# Reading a minibinder's interface with a bacterial methyltransferase

We begin with a 63-residue minibinder, three helices joined by loops, set against a bacterial class I SAM-dependent methyltransferase. Everything said here about structure and binding is calculated, not measured.

The target: MRNTFDRFNGRHQDYQAARPSYAQVFLDWLGELYAPPERYTAADIGSGTGKLSAQLLAAGFRVCGVEPNPDMRGAAEALLGGDPRFSSSNGTDHDTGLPDRSVDMVAAAQAFHWFDGPAFARECRRILRPGGRAVLVWNVRGSAPVNQALAQVFREHCPSFHGFTGGMGEDDPRIRDFFGGAYEKRRFPNPLTLDRDQFLRRCFSSSYALREGDADYEAFRAALEALFDTFASGGQLIQPNETVAYVGIPAAPRG

The starting binder: MPSPYKNLYDAFLRLARYFLDKYGDDEDKLREFAYLIYDDFQEDDFSYDDVEDLLMAAFEEVK

Predicted complex (target, then binder):
Amino acid sequence: MRNTFDRFNGRHQDYQAARPSYAQVFLDWLGELYAPPERYTAADIGSGTGKLSAQLLAAGFRVCGVEPNPDMRGAAEALLGGDPRFSSSNGTDHDTGLPDRSVDMVAAAQAFHWFDGPAFARECRRILRPGGRAVLVWNVRGSAPVNQALAQVFREHCPSFHGFTGGMGEDDPRIRDFFGGAYEKRRFPNPLTLDRDQFLRRCFSSSYALREGDADYEAFRAALEALFDTFASGGQLIQPNETVAYVGIPAAPRG
Amino acid sequence: MPSPYKNLYDAFLRLARYFLDKYGDDEDKLREFAYLIYDDFQEDDFSYDDVEDLLMAAFEEVK
Repeated sequence: MRNTFDRFNGRHQDYQAARPSYAQVFLDWLGELYAPPERYTAADIGSGTGKLSAQLLAAGFRVCGVEPNPDMRGAAEALLGGDPRFSSSNGTDHDTGLPDRSVDMVAAAQAFHWFDGPAFARECRRILRPGGRAVLVWNVRGSAPVNQALAQVFREHCPSFHGFTGGMGEDDPRIRDFFGGAYEKRRFPNPLTLDRDQFLRRCFSSSYALREGDADYEAFRAALEALFDTFASGGQLIQPNETVAYVGIPAAPRG
Repeated sequence: MPSPYKNLYDAFLRLARYFLDKYGDDEDKLREFAYLIYDDFQEDDFSYDDVEDLLMAAFEEVK
């Protein structure tokens, strides 16, 4: 019998070790936009296993996760369904299954690039209450020197590395078209502060990282150690990340 | 407000219990489920092997 709890427990693995996907300051800002958030309902479109939904619940919102994949939706229900403020819908970007004017906010996290923008805008306008807004959000690494140096180490040592991928290019015209040109763009710091062991584990956790036993592993590990020594201060390295959000009222069809 | 689950392994126990209730003891389907979850966990510094190991261990515990 395997006991995975012991395997992760000694490394202070708690729920927060799964680390929230989106910046806390972004969630705080949403709570200010909808104050108090407990009076408002959000639809999380393309909710997956409920990563953003969990953060919205913690911020105080009522949440409906809209997800067409039965296993992703079922996972979110298993994780979040004990909270009476959470519900699920078997729906899509263009047919959410939600009633007219039933939500105050629509959020799409790491998802809009898969959507039919015009159809999504029409569905958002149908389900949003008057004054309701849509929020499109992504996490991005940015171009800080530490991230550039890290990309170079991966490029040099890891054959399957093709860059740190994002979902959609920043400021893609489809975003502007979705809002009819009227939106607010916000950037929220989401840095990670990592000691040496945390930094190395994060680097080795990616699918393109070399594993112990690979021919170039020791050189790769040595390069990562040297990178840490270059950028660390007081035994800690700060890896910059950002949550980038676009907020506005979805465009009216031909209106 | 606190997270709806207490620790990482508790989350995987809930996922394993969901899978068992819906699909029974179907190892091939469980691996597909692990891959699906992994795609959603990539930004949380989990490798596929980490997700698969956690899910398989949690599944053995609940079945």

The binder's first helix lies along target residues P70 to L79, and its second reaches the target's T49, D71 and M72. The acidic loop that follows faces the target's K51, R202 and S205, while the third helix meets its T4, R7 and R201. Each step edits the parent sequence, the best design so far.

## Step 1

We change P to R at position 4, N to Q at 7, R to D at 14 and F to Y at 46. Together they are predicted to diminish binding sharply.

The binder's R14 rests against target A78 and L79 and hydrogen-bonds to the L79 backbone; short, acidic aspartate hardly reaches either. Position 4 leaves target L80, and position 46 loosens from target A18. Any of these losses could matter.

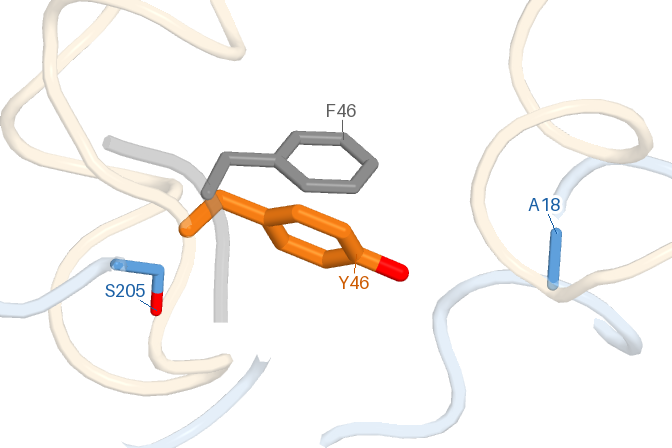
F to Y at 46 near target A18 and S205, with the old side chain gray, the new one orange and target residues blue. Each close-up shows one of several predicted models, with close polar atoms joined by dashes; the text goes by what most predictions agree on, which may be fewer bonds.

## Step 2

With D to F at position 40 and D to W at 45, the design comes out far behind in the prediction.

Phenylalanine spreads over target T49 to K51 and L79, giving up a hydrogen bond to T49. Tryptophan trades the salt bridge with target R202 for packing against R11 and L194. The binder shifts, and its D44 loses target K51, so the added bulk may disturb the acidic loop.

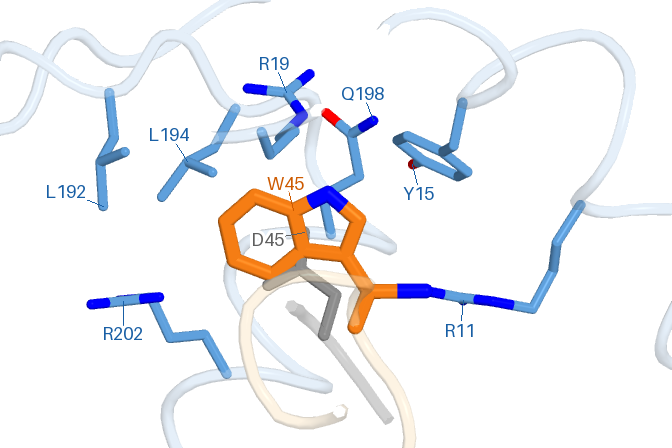
D to W at 45 near target R11, L194 and R202, with the old binder overlaid on the new pose.

## Step 3

Next come Y to F at position 18, F to Y at 33, F to Y at 46 and E to L at 60. The predicted effect is strongly negative.

Without its hydroxyl, binder residue 18 loses its hydrogen bonds to target D71 and the P70 backbone, a plausible cost. Y46 again makes only glancing contact. Position 33 still leans on target D71, and position 60 stays clear of the interface.

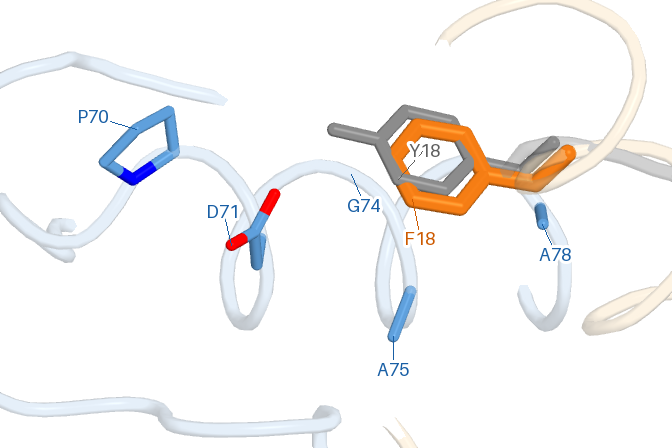
Y to F at 18 beside target P70, D71 and G74.

## Step 4

Here we try S to T at position 3, L to M at 15, K to F at 29 and D to H at 44. The calculation heavily disfavors them.

No reliable bound arrangement emerges. In the parent, L15 sits against target A75 and L79, and D44 pairs with target K51. Histidine removes that negative charge, but we cannot isolate a cause.

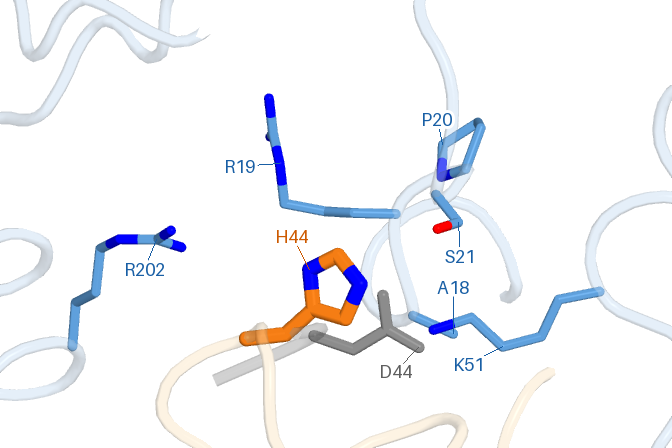
D to H at 44 near target K51 and R202, with the variant overlaid on the parent's pose.

## Step 5

Y to F at position 5, together with D to F at 40, leaves predicted binding about the same.

The binder's F5 loses target Y15 but keeps L79. Its F40 again covers target T49 to K51, and its D39 replaces D44 as K51's partner. Position 40 can evidently accept a ring, which points toward the tryptophan in step 2. We keep the parent.

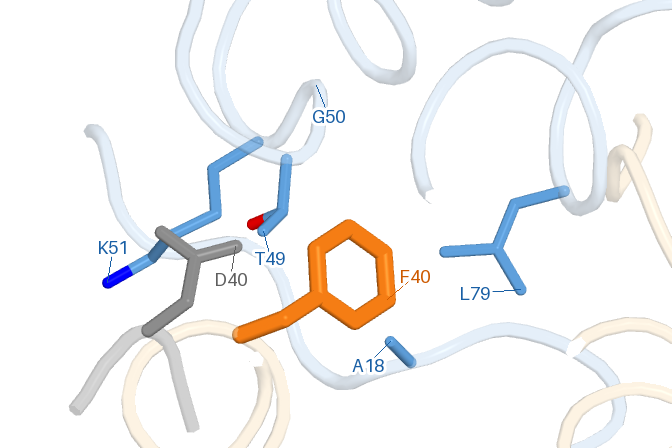
D to F at 40 against target T49, K51 and L79, with the old binder overlaid on the new pose.

## Step 6

Now Y to I at position 5 joins K to F at 22, and the pair falls far behind in the prediction.

The binder's placement becomes uncertain. Isoleucine removes the ring that lay against target Y15 and L79, while phenylalanine removes a positive charge near target D71. Either might be responsible.

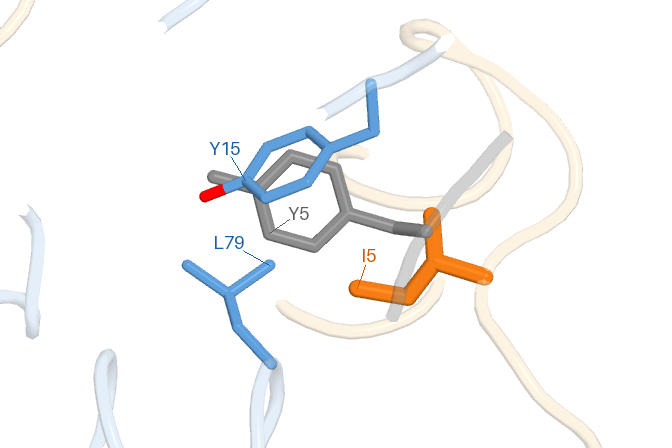
Y to I at 5 near target Y15 and L79.

## Step 7

The edits are M to F at position 1, P to F at 4, Y to R at 9 and D to E at 45. They are predicted to boost binding.

The binder's F4 covers target A54, L79 and L80, where proline met only L80. Its R9 retains contact with target F5, which binder F12 and L54 now join. Broader nonpolar packing may outweigh position 1 leaving target A58 and position 45 exchanging its R202 salt bridge for packing against target R201. All four edits enter the parent sequence.

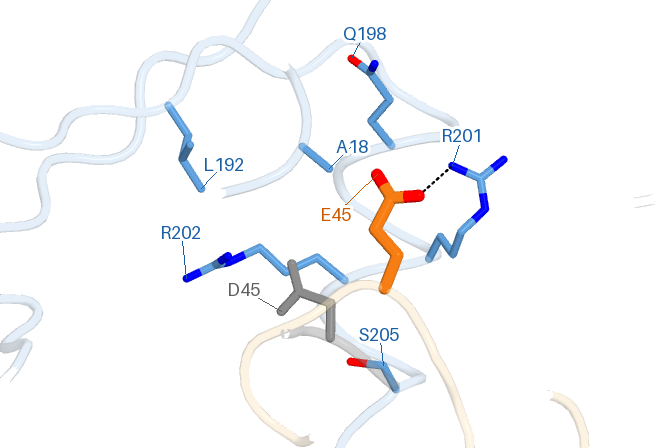
D to E at 45 near target R201, R202 and S205.

## Step 8

For R to E at position 14 with E to D at 43, the predicted effect is large and negative.

E14 still touches target A78 but loses the bond to the L79 backbone, probably because a carboxylate cannot donate hydrogen bonds as arginine does. The shorter D43 gives up target R19 and K51 and settles against P20.

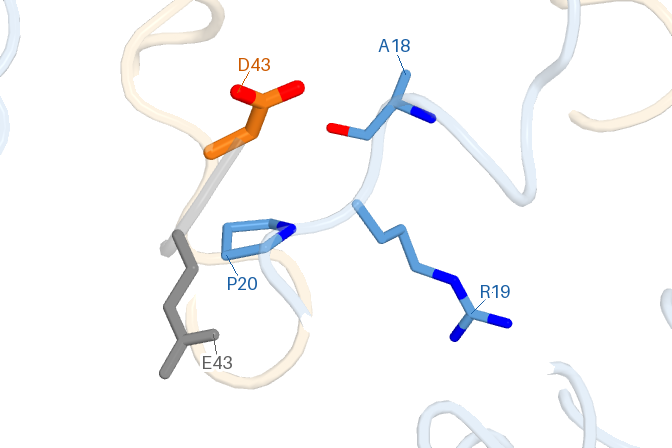
E to D at 43 near target R19 and P20, with the old binder overlaid on the new pose.

## Step 9

We make K to N at position 6, A to V at 11, F to M at 46 and D to Y at 49. This set is disfavored by the calculation.

Valine gains contact with target L79, and position 6 stays peripheral. However, methionine only grazes target F8, where phenylalanine packed, and tyrosine forfeits the salt bridge with target R211. Those losses plausibly dominate.

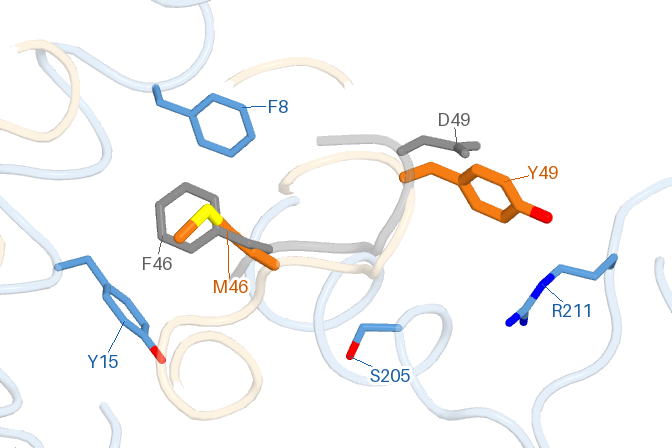
F to M at 46 and D to Y at 49 near target F8 and R211.

## Step 10

L to Q at position 8 and R to L at 9 are predicted to diminish binding.

Polar glutamine leaves target F8 and H12 for Y15. The new leucine touches target F5 and H12, but binder F12 slips off F5. That aromatic patch seems less well covered.

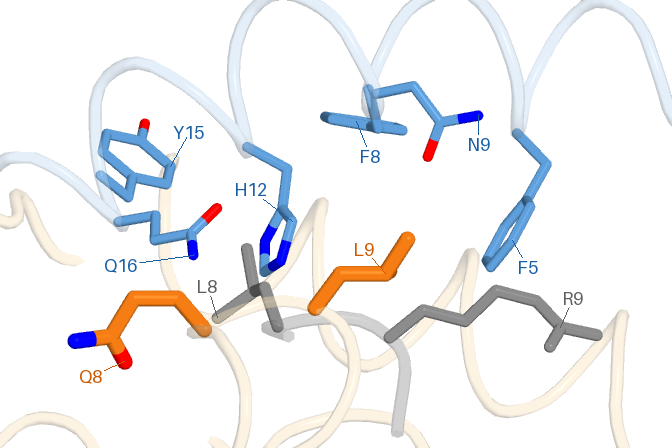
L to Q at 8 and R to L at 9 near target F5, F8, H12 and Y15.

## Step 11

R to Q at position 14, paired with D to G at 53, comes out far behind in the prediction.

Glutamine scarcely reaches target A78 and L79, suggesting that arginine's length matters here. Glycine erases the salt bridge with target R7 and may also loosen the binder's third helix.

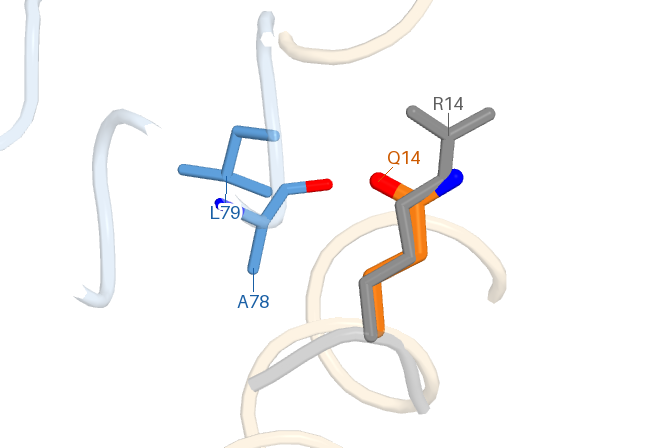
R to Q at 14 beside target A78 and L79.

## Step 12

With F to L at position 1 and E to A at 45, the calculation sees little difference.

Leucine finds target A58, while alanine gives up packing against target R201. Either these changes offset each other or neither matters much. The parent stays.

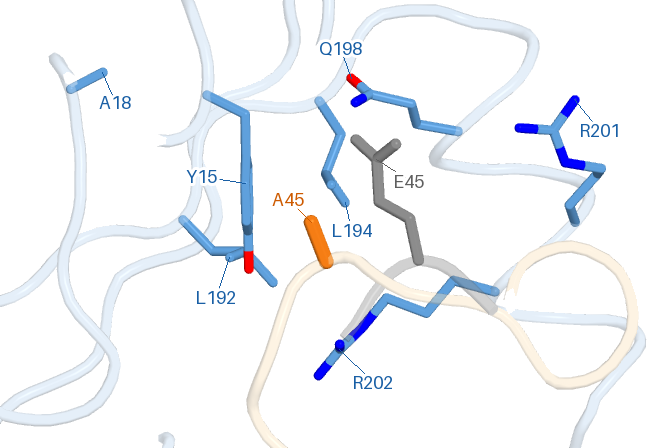
E to A at 45 near target L194, R201 and R202.

## Step 13

A to F at position 11 and E to G at 45 are strongly disfavored by the calculation.

Phenylalanine presses against target L79, while binder F4 leaves it and binder L8 leaves target F8. Glycine loses target R201, but so did alanine at little apparent cost. Crowding at 11 or extra loop flexibility is therefore a likelier explanation.

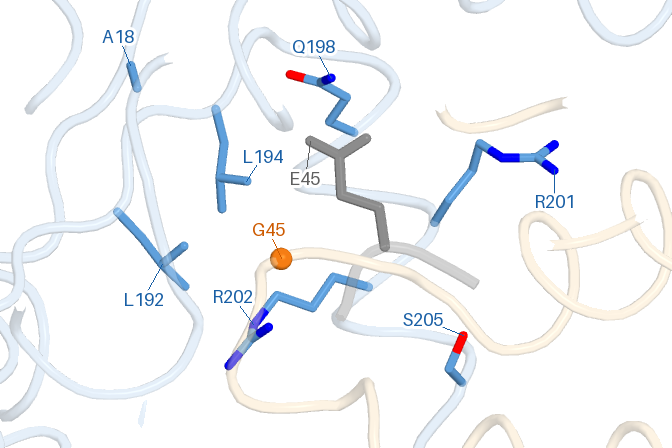
E to G at 45 near target L194, R201 and R202.

## Step 14

Take E to G at position 43 and S to T at 47. The predicted effect is positive.

Position 43 surrenders target R19 and K51, and its backbone instead hydrogen-bonds to target R202 and S205. Threonine packs against target F204, which serine only brushed, and binder Q42 gains hydrogen bonds to target S207. Glycine's flexibility may let the loop settle here, though we cannot separate the edits. Both are carried forward.

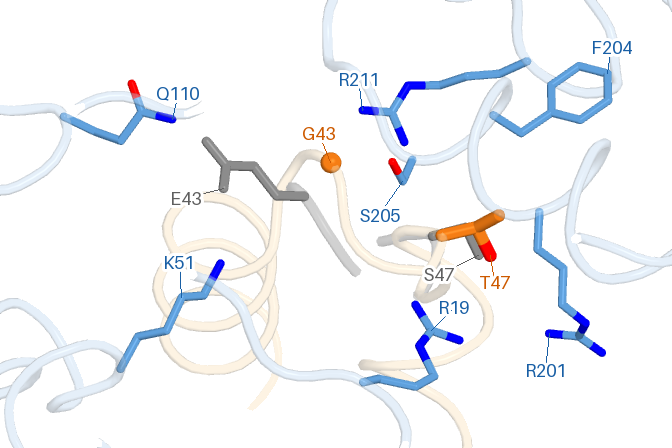
E to G at 43 and S to T at 47 near target K51, F204 and S205.

## Step 15

After Y to D at position 38 and E to D at 45, the design comes out behind in the prediction.

The binder's Y38 hydrogen-bonds to the target backbone from S205 to S207. Aspartate loses that hold, and binder Q42 loses its bonds to S207. D45 keeps target H12 and Q198 and adds a salt bridge with R11, so position 38 looks the likelier cause.

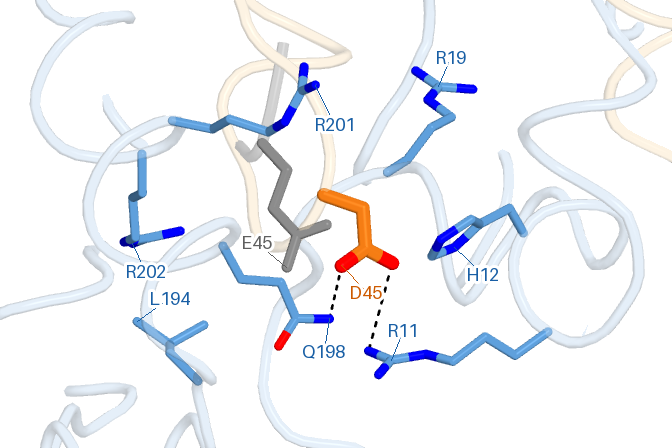
E to D at 45 near target R11, H12 and Q198.

## Step 16

We apply F to M at position 1, F to P at 4, Y to F at 5 and Q to E at 42. The combination is predicted to diminish binding.

Proline meets only target L80, where phenylalanine covered Q16, L57 and A58, although binder M1 picks up A58. Positions 5 and 42 keep their target partners, so losing the ring at 4 may be what hurts.

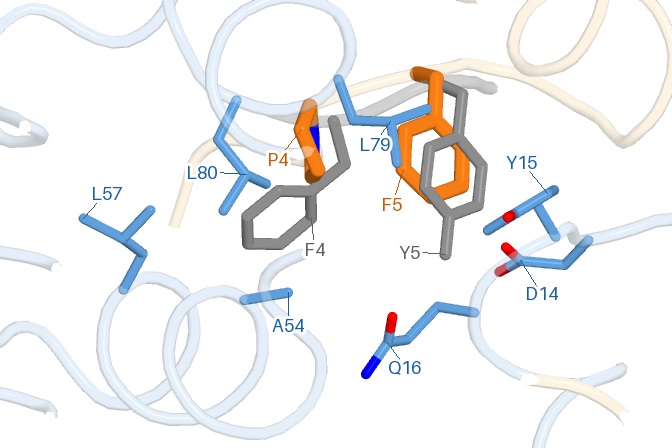
Y to F at 5 and F to P at 4 near target Y15, L57, L79 and L80.

## What this target wants

The best design, from step 14, is: FPSFYKNLRDAFLRLARYFLDKYGDDEDKLREFAYLIYDDFQGDEFTYDDVEDLLMAAFEEVK

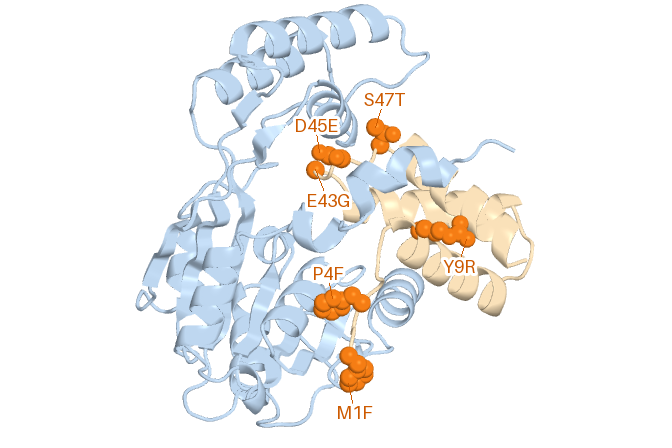
The final complex, with the target pale blue, the binder pale orange and side chains that differ from the start as orange spheres.

It combines the edits of steps 7 and 14 and comes out ahead of the start, with a confidently predicted interface. Because edits came in groups, individual preferences remain inferences.

The predictions favor nonpolar cover from the binder: an aromatic ring at 4 for target L57 and A58, another at 5 for Y15 and L79, and L8, F12 and L54 over target F5 and F8. Along the first helix, they favor arginine at 14 for the target's L79 backbone and tyrosine at 18 for its P70 and D71.

Around target R202 to S207, they favor the binder's Y38, flexible G43 and T47 together. Acidic binder residues 44, 50 and 53 complement target K51, R201 and R7, while positions 1 and 40 appear more forgiving.

The calculations disfavor designs that shorten R14, strip the hydroxyl from Y18, replace the rings at 4, 38 or 46, or put tryptophan or glycine at 45.